How can an antibody hold a surface where charged side chains, which prefer water, lie among hydrophobic ones, which prefer cover? That was the problem posed by the helices and loops of our target, an HTH hxlR-type domain-containing protein from Pseudomonadota.

The target sequence was: MILLDSLGKRWTLRIMWELRNGPFTFRALQESCDMLSPTTLNARLGDLKALGIIEHQSAGYQLSAKGLELAKVMTSLTDWANKEISPRAKS

The starting antibody Fv was: VH: QVQLVQSGAEVKKPGSSVKVSCKASGGSIILQLLSWVRQAPGQGLEYLGYILLDSGWTNYNEKFKGRVTITADKSTSTAYMELSSLRSEDTAVYYCARHHRSTLGRRPNVYVWGQGTMVTVSS VL: DVVMTQSPLSLPVTLGQPASISCRSSQSLVILDLKNDLNWFQQRPGQSPRRLIYKGSTRDSGVPDRFSGSGSGTDFTLKISRVEAEDVGVYYCMQFLFLPITFGQGTKLEIK

Every structure and binding effect came from computed models, and none was measured. HC and LC mark the antibody's heavy and light chains, each numbered sequentially, and residues without a prefix belong to the target. Each design was made from the incumbent, the best variant so far.

As a result of the first replacements, HC I30E and HC W57N, predicted affinity was lost. In CDR-H2, HC Trp57 had covered Gly22 and Pro23, whereas asparagine only grazed the proline. HC Glu30 made no lasting contact. Losing the aromatic cover was a plausible cause, though the replacements were not separated.

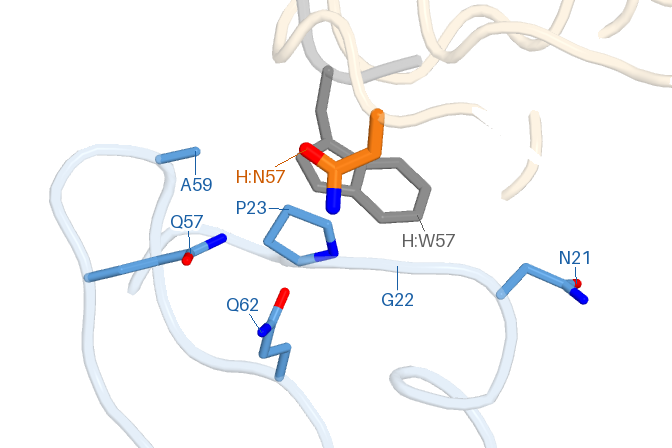
HC W57N is shown near Gly22 and Pro23, with the old side chain gray, the new one orange and target residues blue. In every panel, a dashed line is a polar contact in that particular model; the text goes by what most predictions agree on, which may be fewer bonds.

LC L99A, in CDR-L3, seemed to enhance predicted affinity, and this design became the incumbent. Leucine had merely brushed Arg20 and Asn21. With alanine, the backbones of LC Ala99 and LC Phe96 both hydrogen-bonded to Asn21, while HC Arg101 gave up its bonds there. The smaller side chain may have let the loop settle closer.

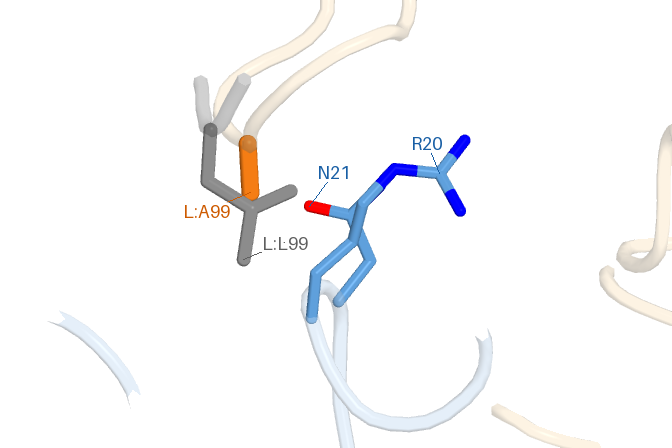
LC L99A is shown beside Arg20 and Asn21.

Relative to the incumbent, HC G105S with LC L32I seemed to leave modelled complex formation unaffected, and neither was kept. The serine made only glancing contacts. LC Ile32 stayed on Trp17 and exchanged Met74 for Arg14 and Thr78, perhaps an even trade.

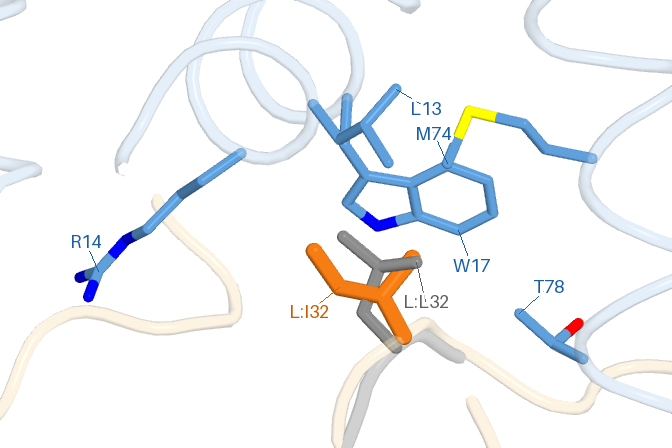
LC L32I is shown among Arg14, Trp17, Met74 and Thr78.

With HC R107K, predicted affinity was neither gained nor lost, so arginine stayed. Both cations in this CDR-H3 position only skimmed Glu31, leaving little to change.

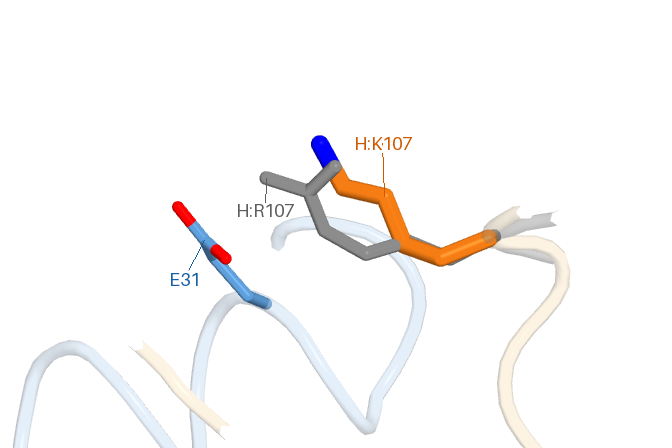
HC R107K is shown near Glu31.

HC L104Y with LC V30R seemed to leave computed affinity intact, and the incumbent stood. Tyrosine added hydrogen bonds to Trp17 and Glu18. LC Arg30 bonded to Asn82 but lost the backbone bond to Thr78, and LC Ser72 released Asn82. Gains and losses may have cancelled.

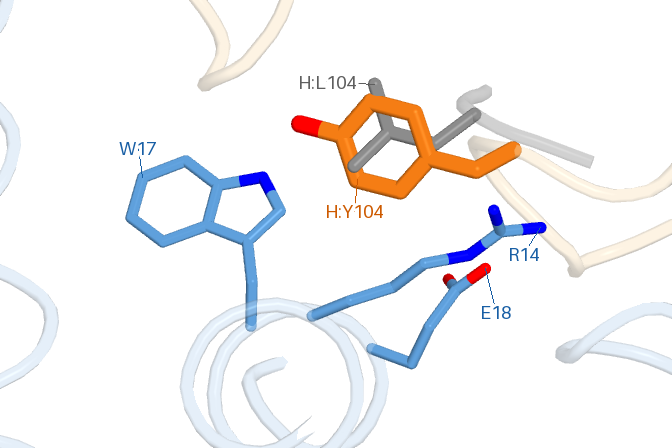
HC L104Y is shown with Arg14, Trp17 and Glu18.

Against the incumbent, LC V30Q with LC F98L was predicted to disfavor complex formation. LC Phe98 had lain against Arg20 and a helical patch of Leu68, Ala71, Lys72 and Thr75. Leucine engaged none of these, suggesting that hydrophobicity without the ring's reach was insufficient. LC Gln30 also lost hold of Thr78, so either replacement could have contributed.

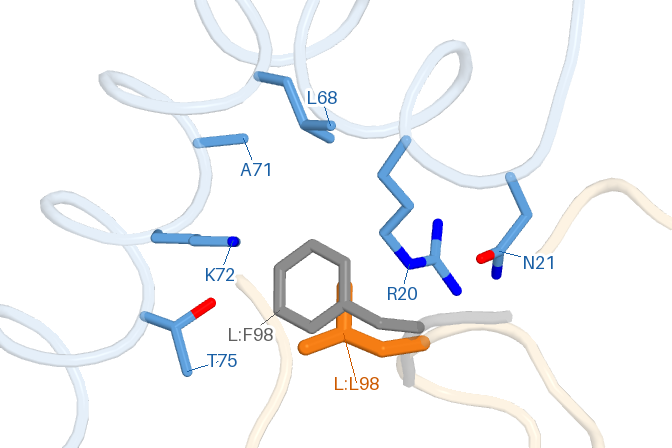
LC F98L is shown with Arg20, Leu68, Ala71, Lys72 and Thr75.

As a result of LC I31M and LC L97I, predicted affinity was gained, and both entered the incumbent. Both positions still touched Trp17, and LC Ile97 kept the backbone bonds to Arg20 and Asn21. LC Phe98 now reached Trp17 too, so the pair may have improved the fit around that indole.

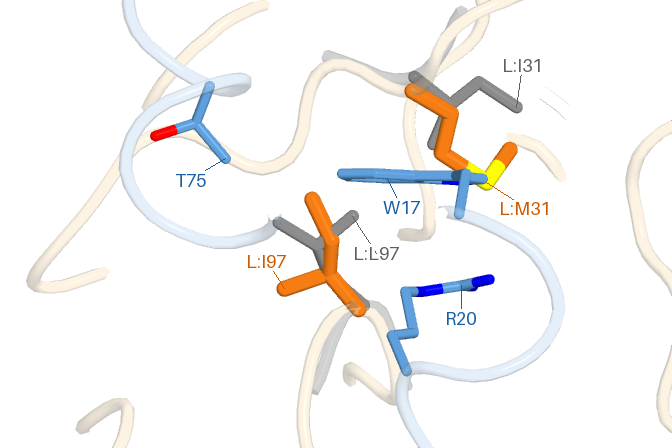
LC L97I and LC I31M are shown around Trp17, Arg20 and Thr75.

HC L31S, in CDR-H1, seemed to preserve predicted affinity and was not adopted. Leucine's packing against Phe24, Ala28, Glu31 and Ser32 largely disappeared. However, HC Ser102 now lay against Ser32 and HC Arg107 formed a salt bridge with Glu31, possibly compensating.

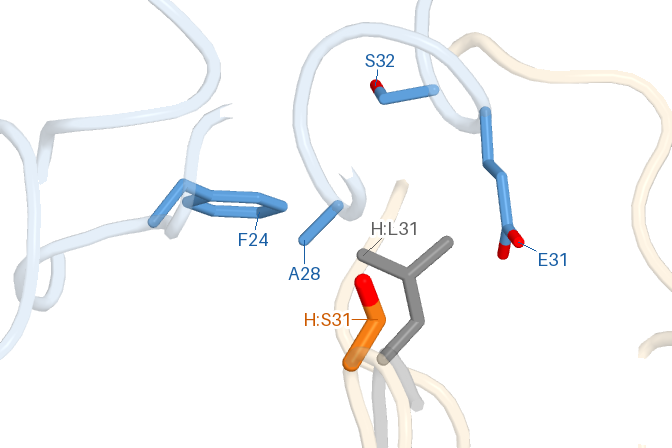
HC L31S is shown with Phe24, Ala28, Glu31 and Ser32.

Relative to the incumbent, LC L34M appeared to leave modelled complex formation unchanged, so leucine remained. In CDR-L1, methionine kept the contact with Ala81 and added Asn82, while LC Val30 slipped off Asp79.

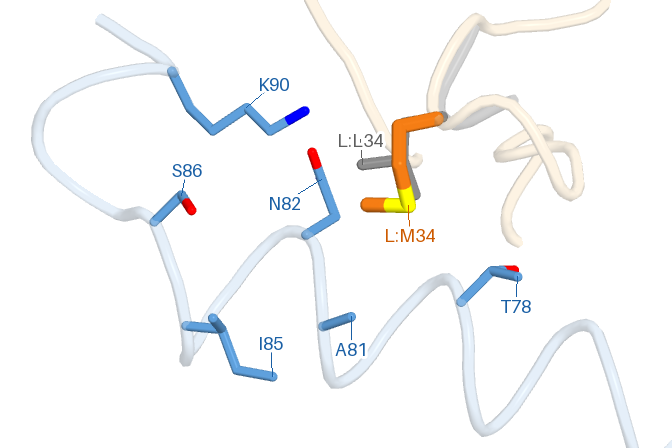
LC L34M is shown near Ala81 and Asn82.

With HC R101I and LC F98Q, a great deal of predicted affinity was lost. Isoleucine still touched Phe24 but could not reproduce arginine's hydrogen bonds to the backbone of Gly22 and Pro23. Glutamine abandoned the entire patch that LC Phe98 had covered. Both chains thus lost contacts at once.

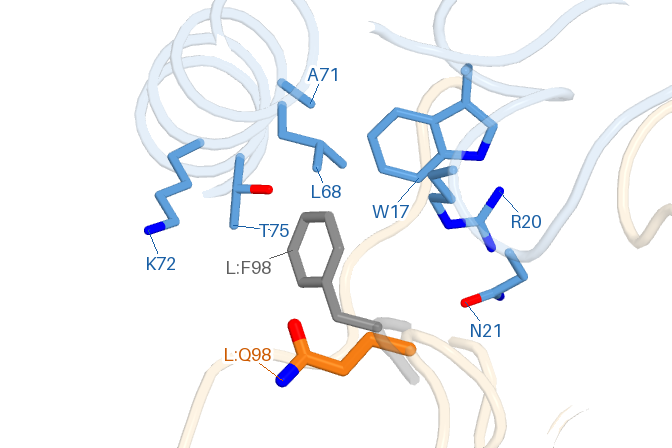
LC F98Q is shown with Trp17, Arg20, Leu68, Ala71, Lys72 and Thr75.

HC T103Q with LC I97R seemed to diminish computed affinity sharply. HC Thr103 had little contact to lose. LC Arg97 gained a salt bridge with Asp79, but LC Phe98 left Trp17 and LC Val30 lost its bond to Thr78. A long, charged side chain probably disturbed this hydrophobic cluster more than the ion pair could repay.

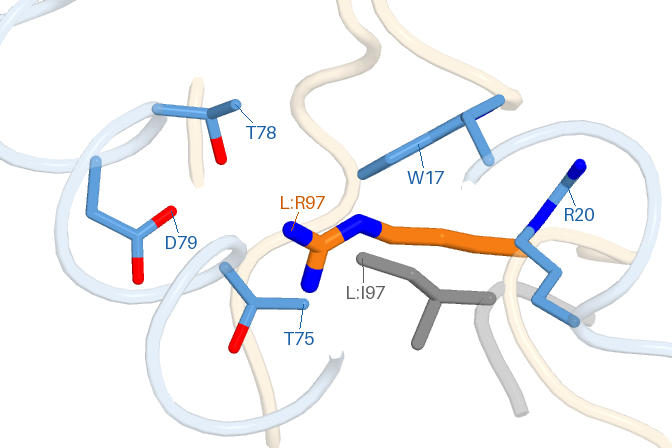
LC I97R is shown among Trp17, Thr75, Thr78 and Asp79.

Compared with the incumbent, HC I30K with LC F98Q was predicted to disfavor complex formation strongly. Lysine added a salt bridge to Glu31, but glutamine again vacated the phenylalanine's patch, and LC Asp37 lost its salt bridge with Arg20. Two large losses sharing LC F98Q pointed to the ring's importance, although it was never replaced alone.

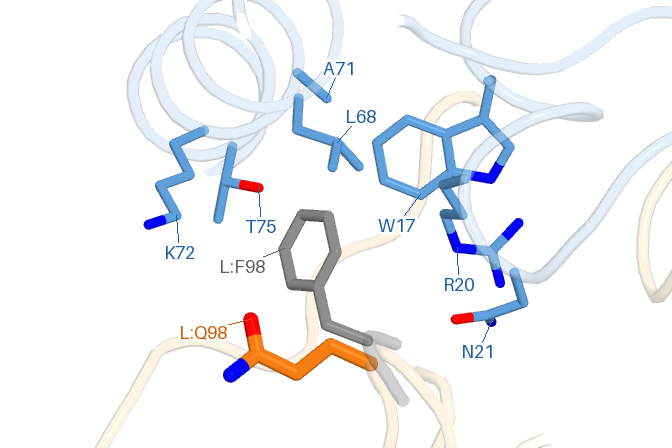
LC F98Q is shown near Trp17, Arg20, Asn21 and Thr75.

As a result of HC S55T and HC G105S, modelled affinity was gained, giving a new incumbent. Threonine kept serine's contact with Ala59, while HC Ser105 made a backbone-to-backbone hydrogen bond with Ser32. That bond may have helped, but it had been absent from the earlier design carrying HC G105S, so the credit belonged to the pair.

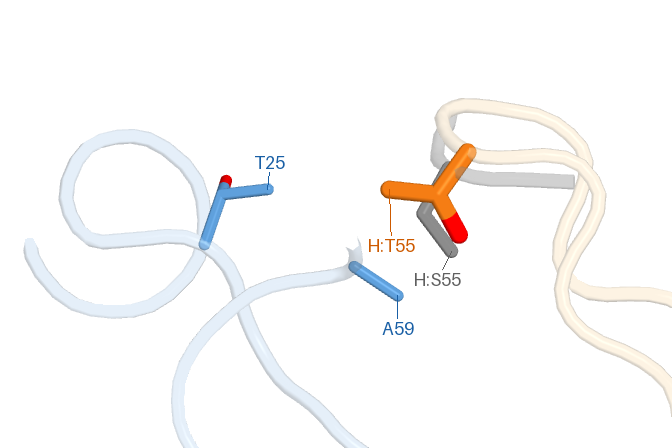
HC S55T is shown near Thr25 and Ala59.

HC W57D seemed to diminish predicted affinity. Tryptophan had spanned Gly22, Pro23 and Ala59, whereas aspartate retained only Pro23. This single replacement supported what asparagine had suggested: a broad ring suited this loop better than a short polar group.

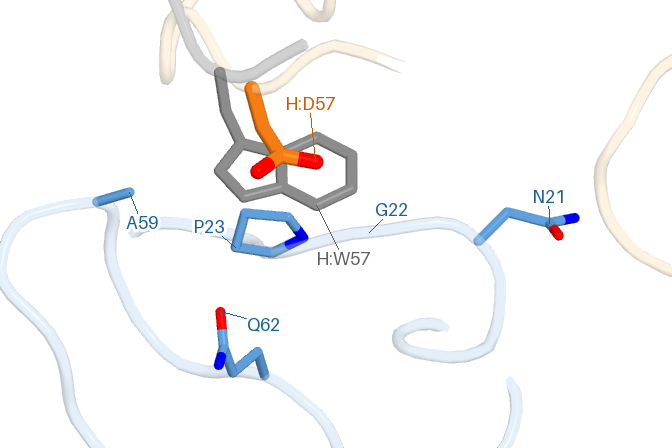
HC W57D is shown with Gly22, Pro23 and Ala59.

Relative to the incumbent, HC I30R with HC R101L seemed to disfavor modelled complex formation. HC Arg30 paired with Glu31 but also approached the like charge of Arg27. HC Leu101, like isoleucine before it, kept Phe24 and forfeited the bonds to Gly22 and Pro23. Repulsion, missing bonds or both could explain the result.

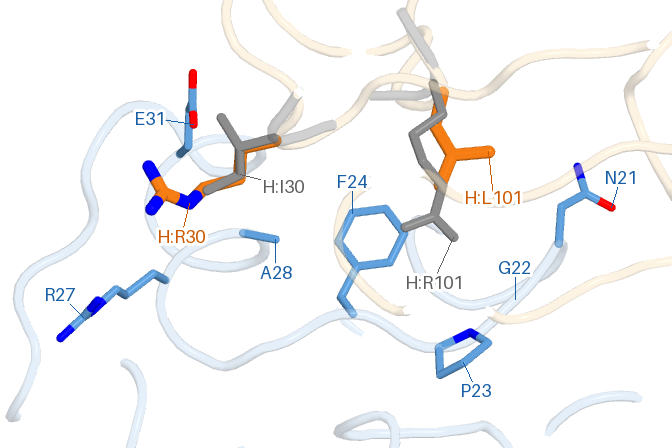
HC I30R and HC R101L are shown with Gly22, Pro23, Phe24, Arg27 and Glu31.

With HC L31V and HC R107K, predicted affinity was neither gained nor lost, and the incumbent remained. Valine held Phe24 and Ala28 but fell short of Glu31 and Ser32. Lysine preserved the salt bridge to Glu31, and a new one between HC Arg106 and Asp34 may have offset the lost packing.

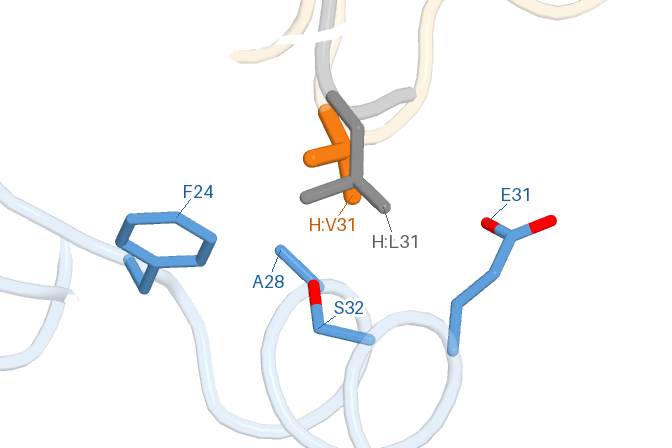
HC L31V is shown with Phe24, Ala28, Glu31 and Ser32.

The best design overall therefore carried HC S55T, HC G105S, LC I31M, LC L97I and LC L99A. It was predicted to bind far better than the start, with a confidently modelled interface.

Its sequence was: VH: QVQLVQSGAEVKKPGSSVKVSCKASGGSIILQLLSWVRQAPGQGLEYLGYILLDTGWTNYNEKFKGRVTITADKSTSTAYMELSSLRSEDTAVYYCARHHRSTLSRRPNVYVWGQGTMVTVSS VL: DVVMTQSPLSLPVTLGQPASISCRSSQSLVMLDLKNDLNWFQQRPGQSPRRLIYKGSTRDSGVPDRFSGSGSGTDFTLKISRVEAEDVGVYYCMQFIFAPITFGQGTKLEIK

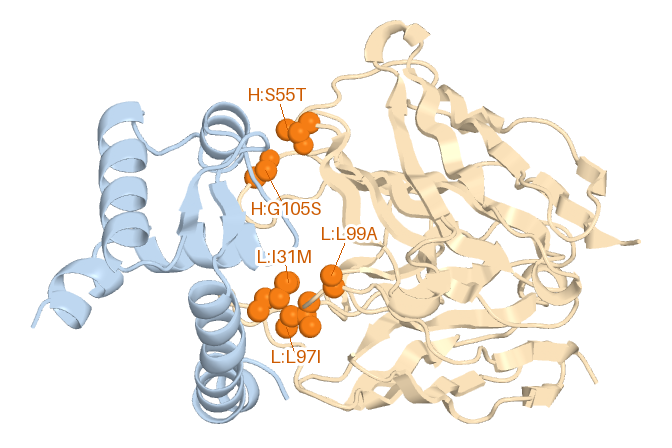
The final complex is shown with the target pale blue, the binder pale orange and side chains that differ from the start as orange spheres.

So what did this target want? The predictions favored aromatic rings in two places: LC Phe98 against the patch from Leu68 to Thr75, and HC Trp57 over Gly22 and Pro23. They favored hydrophobic side chains around Trp17, as with LC Met31 and LC Ile97, and a small LC Ala99 whose backbone could reach Asn21. Hydrogen bonds to the target's backbone, from HC Arg101 and HC Ser105, also appeared useful, while HC Leu31 and LC Leu34 tolerated the changes tried.

The predictions argued against removing either ring, making HC Arg101 aliphatic, or putting arginine in place of LC Ile97. A new salt bridge did not rescue designs that gave up those central contacts.